Mutating a nanobody against polyhydroxyalkanoic acid synthase

The target is polyhydroxyalkanoic acid synthase from Pseudomonadota.

Target sequence, possibly one domain of the protein: MSKIHLQRPHALGAAGAREAVQRVADEMREKYGLACDWNGDVLSFSRAGVSGTLAVGESDIVLDAELGMLLSAFRPRIEEQLQKNFDHYFS

Starting nanobody, numbered sequentially along the chain: QLQLVESGGGLVQAGGSMRLSCAASRNLDGPAYGWHRQAPGKQRELVAKILGTETSYADSVKGRFTISRDNTKNTVYLQMNSLKVEDTAVYYCAAVVEAELLEYWGQGTQVTVSS

Co-folded model of the target and the binder:
């Protein structure tokens, strides 16, 4: 298994960042069946081969994810896509 | 949505051979495939994978197991030779669809190797 840990700043404030995360979560649920649950300002997510949390702060977002054994072979591609998504949704 | 269905499992004597098949519900051009197994009370382990033309194997099965695929039949195979009692497990097929970067698993097939 591989682990991904990403911390990215944003300037949306906690409420704005939470709205952005909710939009991404709704899209991932509808397109890919990703199960998502909020506990306070922490979004937990899961699907076959991947699970983790995304903590929403006032000025940053912290993502922690675990990848299954086969999906781990694609970790560099996944990290690249995550960075692009952060740039797109939290700019 | 991708569905994977394993077949070919069953009971075999130690030293025997068995071929597992994993049929995909649609064309799998380009993805990665893996065979995993889980013995009772143990963690699921990757035993073989194929990424493009490259194959790799767990040390415990190297030289005995061969992963292959037939894209015309949307099927991935695991040829298991020189089977040992310790190979007894539920075997799962998995695939990653590169465009989605998501992993899909089958429901598994039981392989039992008797001494």
């Amino acid at each position: 298994m591989s682990k991904i840990h990403l911390q990215r700043p944003h300037a949306l404030g906690a409420a704005g960042a939470r709205e952005a995360v909710q939009r991404v979560a709704d899209e991932m649920r509808e397109k890919y069946g990703l199960a998502c649950d909020w506990n306070g300002d922490v979004l937990s997510f899961s699907r076959a081969g991947v699970s983790g949390t995304l903590a929403v702060g006032e000025s940053d977002i912290v993502l922690d994810a675990e990848l299954g054994m086969l999906l781990s072979a694609f970790r560099p591609r996944i990290e690249e896509q995550l960075q692009k998504n952060f740039d797109h949704y939290f700019s | 949505q991708l569905q994977l269905v394993e077949s070919g499992g069953g009971l075999v004597q130690a030293g025997g051979s068995m071929r597992l098949s994993c049929a995909a519900s649609r064309n799998l051009d380009g993805p990665a495939y893996g065979w995993h197994r889980q013995a009772p009370g143990k963690q699921r382990e990757l035993v073989a994978k194929i990424l493009g033309t490259e194959t790799s194997y767990a040390d415990s099965v190297k030289g005995r197991f061969t992963i292959s695929r037939d894209n015309t039949k949307n099927t991935v195979y695991l040829q298991m030779n020189s089977l040992k009692v310790e190979d007894t497990a539920v075997y799962y097929c998995a695939a990653v669809v590169e465009a989605e970067l998501l992993e899909y698993w089958g429901q598994g097939t039981q392989v039992t190797v008797s001494s």

All structures and binding effects described here are computed predictions, not measurements.

Round 1 makes the mutation L101→F in the binder's CDR3 loop. With this change, the nanobody is predicted to bind more loosely. L101 rests against the target's helical residues F74, R77 and I78, whereas the variant cannot be placed on the target with confidence. Both side chains are hydrophobic, so the difficulty may lie in the shape of the phenyl ring. The starting design remains the parent sequence, the best so far and the basis for the next round.

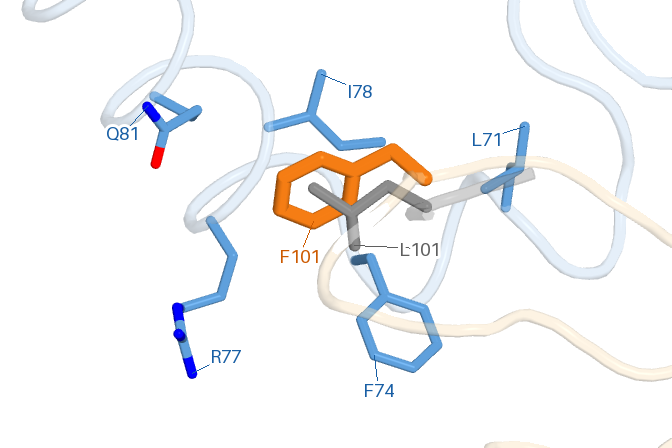
L101→F beside target L71, F74, R77, I78 and Q81, with the old side chain gray, the new one orange and target residues blue. In every panel, a dashed line is a polar contact in that particular model; the discussion ignores those that don't recur across predictions.

Round 2 tries G30→I in CDR1. This variant is expected to bind far more avidly than the parent sequence. Neither residue touches the target steadily, but neighboring P31 now meets target F74, while binder E98 leaves F74 and binder E103 leaves target G49. Isoleucine permits fewer backbone conformations than glycine, so it may act indirectly by shaping the loop. G30→I is carried forward.

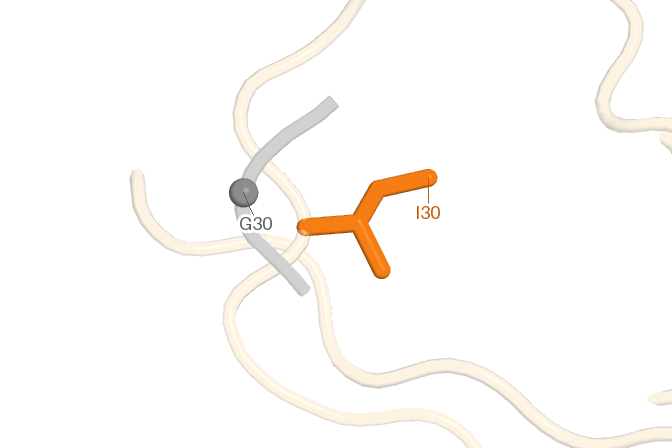
G30→I in the binder, with no target residue near enough to be drawn.

Round 3 combines E54→S/E98→R/E100→T/L101→W. Relative to the parent sequence, these mutations make a better predicted binder. W101 keeps leucine's contacts with target F74, R77 and I78 and extends to Q81, and binder L51 gains target A73. T100 lies against target Y32 as E100 did, and position 54 still has no steady contact. R98, however, replaces a salt bridge to target R77 with two positive charges close together. The broad tryptophan ring may outweigh that cost, but no mutation can be credited alone. All four enter the parent sequence.

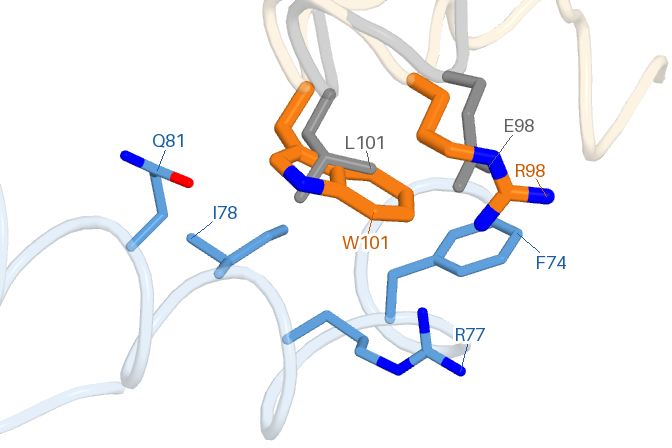
L101→W and E98→R beside target F74, R77, I78 and Q81.

Round 4 tests P31→Y in CDR1. The binding prediction is a large loss. Proline sits against target F74, and with tyrosine no reliable complex emerges. Although aromatic rings can pack well together, this site may depend on proline's compact shape or its restraint of the backbone. P31 stays.

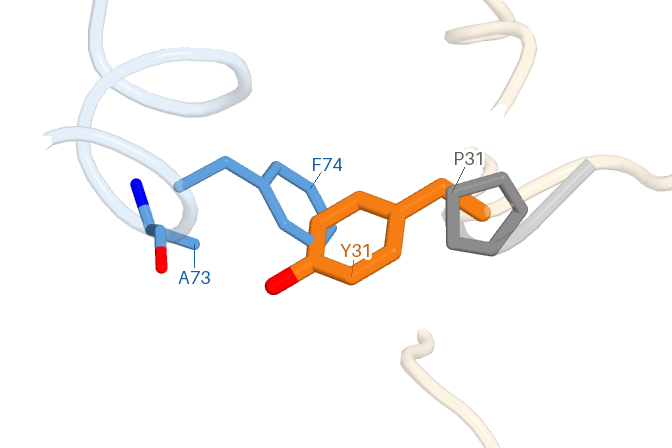
P31→Y laid onto the parent's pose, beside target A73 and F74.

Round 5 introduces E103→Y in CDR3. The modelled nanobody now binds much more loosely. E103 forms a backbone hydrogen bond to target R47 and lies along target L70 and L71, while the variant has no dependable placement. A rigid ring may fit poorly where glutamate's flexible chain can follow the surface. The mutation is dropped.

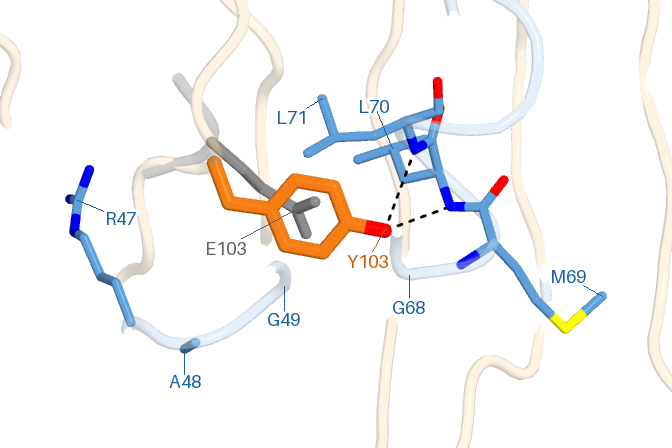
E103→Y among target R47, A48, G49, G68, M69, L70 and L71.

Round 6 makes K49→W in CDR2. The variant is expected to bind far less avidly than the parent sequence. Tryptophan touches target L70 just as lysine does, but elsewhere binder Q1 loses its hydrogen bond to the backbone of target K31. The larger ring may shift the whole nanobody, though the local contacts do not explain so large an effect. K49 is kept.

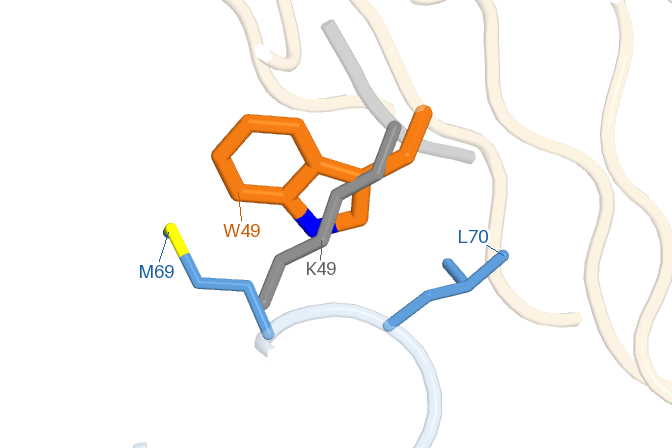
K49→W beside target M69 and L70.

Round 7 combines P31→R/A32→V/V96→I/E103→A. Compared with the parent sequence, the result is a much poorer predicted binder. In the parent, P31, A32 and V96 gather around target F74, and V96 and E103 both meet target L70 and L71. The variant yields no trustworthy arrangement. Altering so much of this hydrophobic contact may spoil the fit, but the individual effects cannot be separated, and none of the mutations is retained.

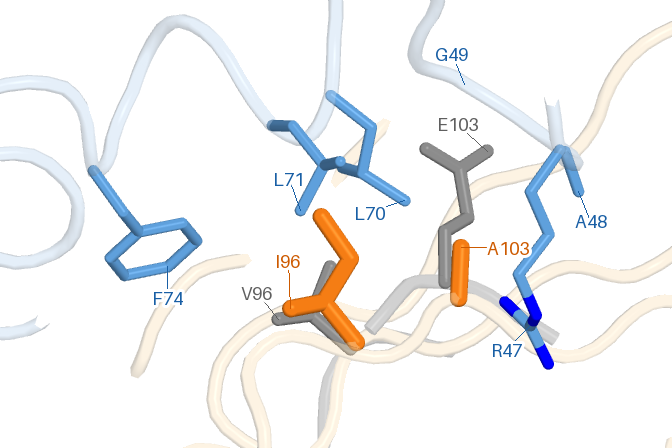
E103→A and V96→I laid onto the parent's pose, near target R47, A48, G49, L70, L71 and F74.

Round 8 tries P31→S/L51→I/T100→P/E103→D. The computed effect on binding is a large loss. S31 still touches target F74, and P100 target Y32. D103 keeps the backbone hydrogen bond to target R47 and adds a salt bridge to it, but gives up target L70. Binder I51 loses target A73, W101 loses target Q81, and Q1 loses its bond to target K31. The new charge pair apparently cannot make up for the reduced packing, and the parent sequence stands.

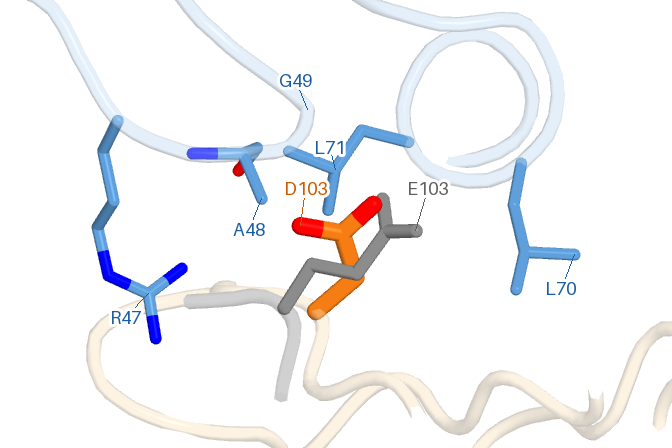
E103→D beside target R47, A48, G49, L70 and L71.

Round 9 makes P31→F. With this mutation, binding is predicted to be much looser. Where proline lay against target F74, there is now no convincing model of the complex. Phenylalanine lacks tyrosine's hydroxyl yet behaves similarly, which points to ring bulk or the loss of proline itself. The binder keeps P31.

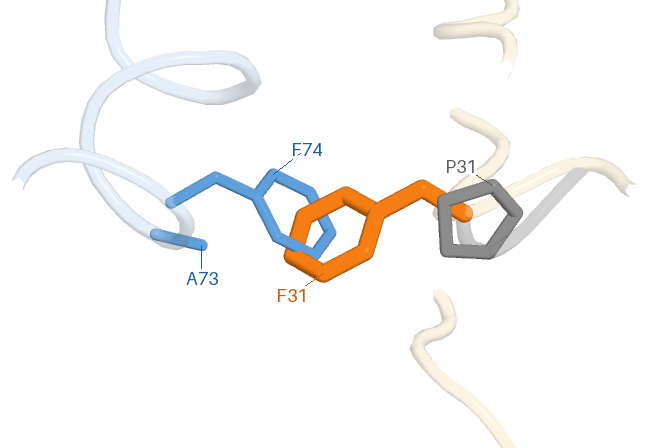
P31→F laid onto the parent's pose, beside target A73 and F74.

Round 10 combines A32→T/S54→D/R98→G/W101→L. This variant is expected to bind less avidly than the parent sequence. G98 removes the like charge near target R77 and forms a backbone hydrogen bond to it, T32 still meets target F74, and D54 makes no steady contact. L101, however, loses target I78 and Q81, binder L51 leaves target A73 and F74, and the Q1 hydrogen bond disappears. The lost packing plausibly outweighs the relief of repulsion. The set is discarded.

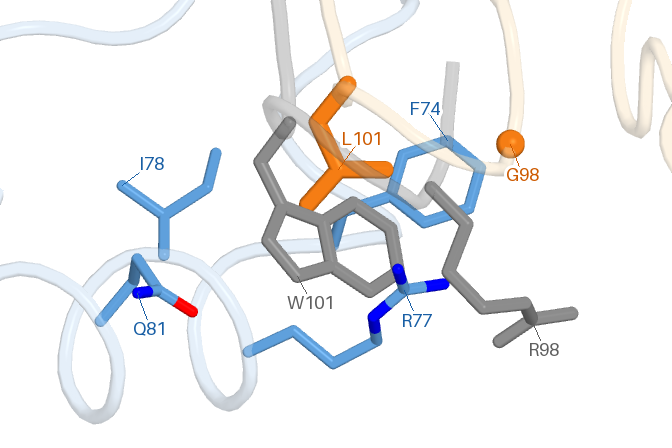
W101→L and R98→G beside target F74, R77, I78 and Q81.

Round 11 tests L28→I/A32→H/S54→D/W101→L. Relative to the parent sequence, it gives a roughly equivalent predicted binder. H32 keeps target F74 and adds both packing against target L70 and a hydrogen bond to its backbone. Binder H36 also reaches L70, and E103 reaches target A48. In exchange, binder positions 101, 51, 100 and 1 lose target Q81, A73, Y32 and K31, respectively. I28 and D54 have no steady contacts. Gains and losses seem to cancel, and the parent sequence is unchanged.

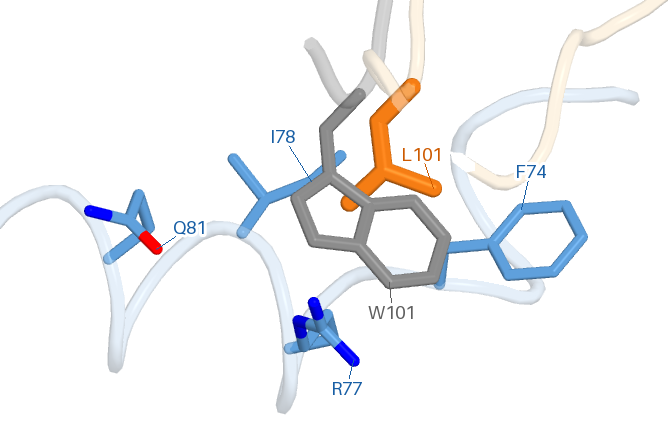
W101→L beside target F74, R77, I78 and Q81.

Round 12 makes V96→I/L102→I/E103→N/Y104→H, all in CDR3. The binding prediction is a large loss. In the parent, V96 and E103 cover target L70 and L71, while L102 lies against target Y32 and R47, which Y104 only grazes. The variant finds no reliable position. Even modest changes of shape and charge may disrupt this loop when made together, and they are not kept.

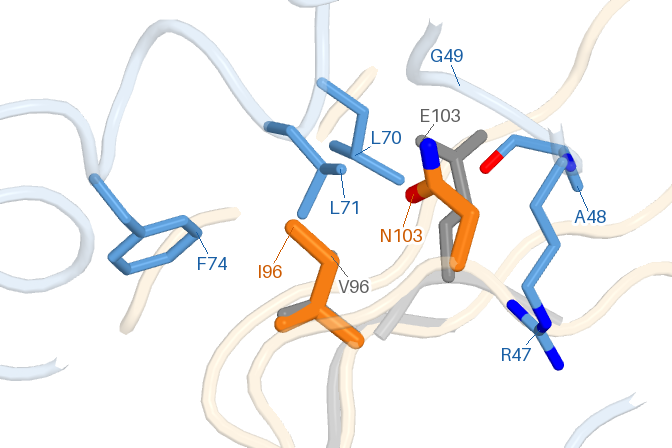
E103→N and V96→I laid onto the parent's pose, near target R47, A48, G49, L70, L71 and F74.

Round 13 tries A94→M/W101→V/L102→V/E103→V. So altered, the nanobody is predicted to bind far more loosely. A94 only brushes target L70, but binder residues 101 to 103 span the site from the target's F74 helix to its R47 strand. No confident complex remains. Consecutive short, branched valines may lack the necessary reach, although the methionine could also contribute. The parent sequence is retained.

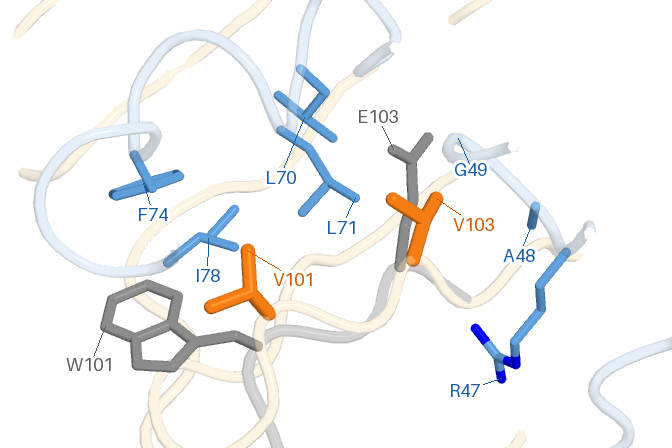
W101→V and E103→V laid onto the parent's pose, near target R47, A48, G49, L70, L71, F74 and I78.

Round 14 makes L102→Y alone. The variant is expected to bind much less avidly than the parent sequence. Leucine nestles against target Y32 and R47, and the tyrosine variant cannot be positioned reliably. Tyrosine could in principle stack with either partner, so the result suggests a space better suited to a smaller, aliphatic side chain. L102 stays.

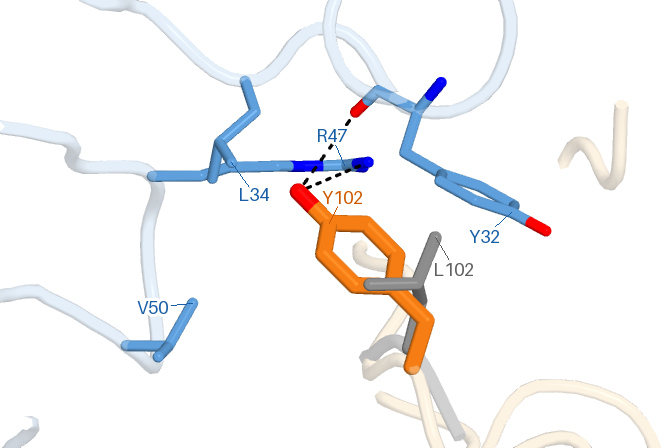
L102→Y among target Y32, L34, R47 and V50.

Round 15 tests T100→V in CDR3. Against the parent sequence, this makes a poorer predicted binder. Both residues touch target Y32, and binder E103 even gains a hydrogen bond to the backbone of target L71, so the contacts do not explain the decline. Valine replaces threonine's hydroxyl with a methyl group, which hints that some polarity is useful here. T100 is kept.

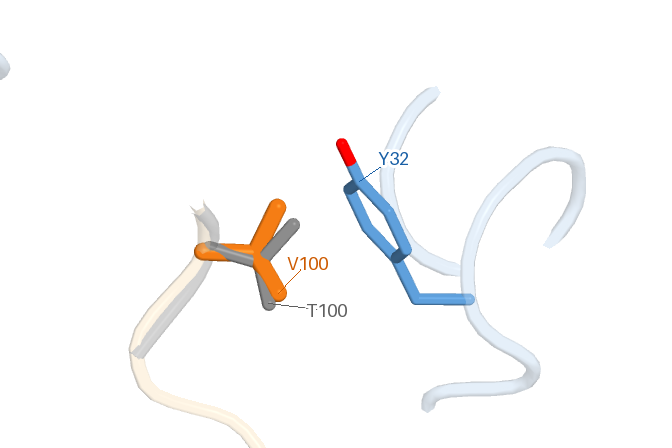
T100→V beside target Y32.

Round 16 combines A95→L/V96→I/E103→D/Y104→N. The computed outcome for binding is a large loss. In the parent, A95 has no steady target contact and Y104 only a marginal one, whereas V96 and E103 sit on target L70 and L71. The variant has no dependable pose. V96→I and E103→D each recur from earlier unfavorable sets, but neither is tested alone, so the cause stays uncertain. The set is dropped.

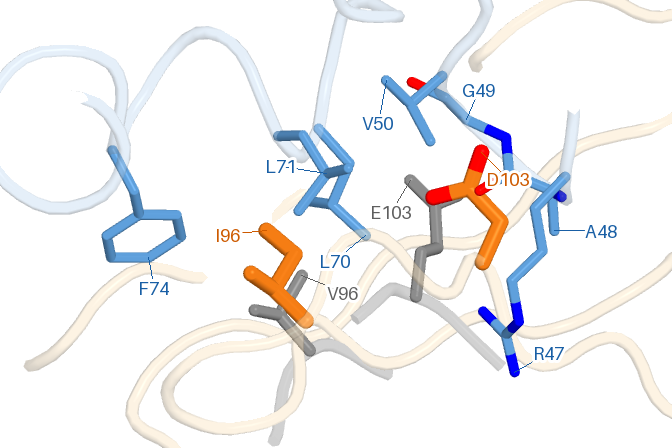
V96→I and E103→D laid onto the parent's pose, near target R47, A48, G49, V50, L70, L71 and F74.

Round 17 makes E103→L. The modelled binder holds the target much more loosely. L103 preserves the backbone hydrogen bond to target R47 and the contact with L70, but loses target L71, and binder Q1 releases target K31. A hydrophobic side chain might seem a natural partner for the target's leucines, yet glutamate's length or polar tip appears to matter more. E103 remains.

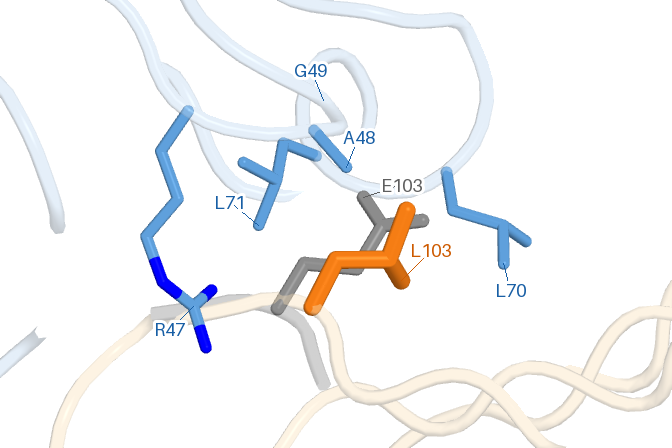
E103→L beside target R47, A48, G49, L70 and L71.

Round 18 tries V96→W. This variant is predicted to bind far less avidly than the parent sequence. Valine fits among target L70, L71 and F74, and tryptophan gives no credible complex. The space is probably already filled, leaving little room for a double ring. V96 is retained.

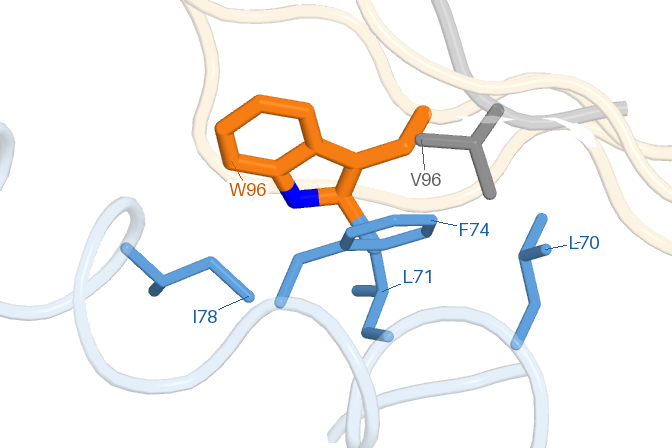
V96→W among target L70, L71, F74 and I78.

Round 19 tests A32→L in CDR1. Relative to the parent sequence, it makes a much poorer predicted binder. Alanine's methyl group touches target F74, while the leucine variant cannot be placed with confidence. Size alone is an unlikely explanation, since histidine is accommodated alongside other mutations in round 11. Leucine's branched shape, with no hydrogen bond to offer, may be the difficulty. A32 stays.

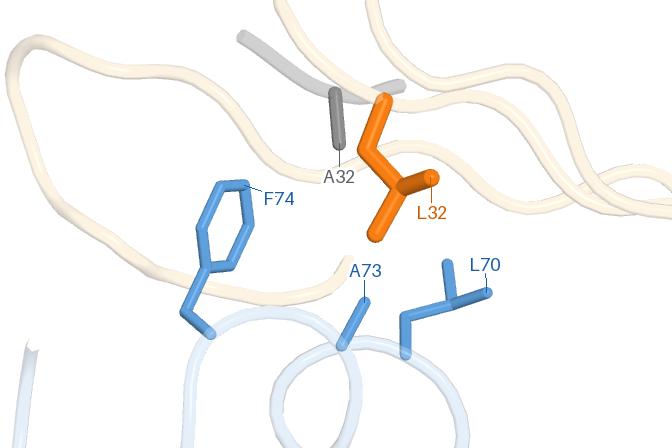
A32→L beside target L70, A73 and F74.

The best design overall is the parent sequence established in round 3, carrying G30→I/E54→S/E98→R/E100→T/L101→W. It is predicted to bind far better than the start, and its interface is modelled with moderate confidence.

Final sequence: QLQLVESGGGLVQAGGSMRLSCAASRNLDIPAYGWHRQAPGKQRELVAKILGTSTSYADSVKGRFTISRDNTKNTVYLQMNSLKVEDTAVYYCAAVVRATWLEYWGQGTQVTVSS

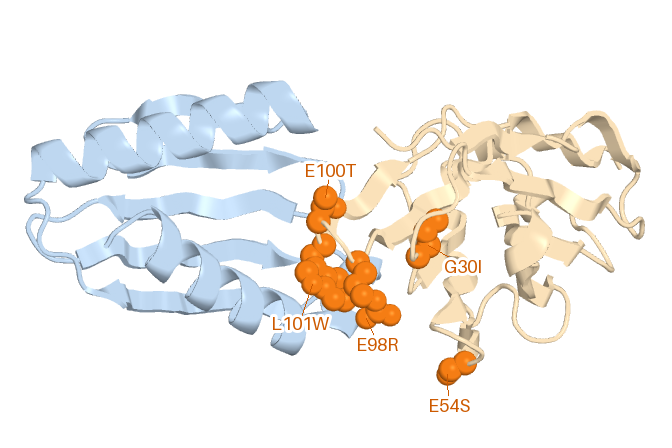
The whole final complex, with the target pale blue, the binder pale orange and side chains that differ from the start as orange spheres.

The predictions favor a binder that fits closely around the target's hydrophobic L70, L71 and F74. Compact side chains at binder P31, A32 and V96 supply that fit, supported by K49 against target L70 and L51 against target A73 and F74. Isoleucine is strongly favored over glycine at binder position 30, probably for its effect on loop shape.

In CDR3, the preferred arrangement has threonine at 100 against target Y32, leucine at 102 against target Y32 and R47, and glutamate at 103, lying along target L70 and L71 with a backbone hydrogen bond to R47. Tryptophan at 101 covers the target helix from F74 to Q81, although its contribution is never isolated and leucine serves in one equivalent design. Salt bridges appear secondary to packing, since the best design gives one up and a variant that gains one fares much worse.

The predictions argue against aromatic replacements at binder positions 31, 49, 96, 102 and 103, and against leucine at 32 or 103, valine at 100 and phenylalanine at 101. On this hydrophobic surface, they favor matching the shape of each site over simply adding hydrophobic bulk.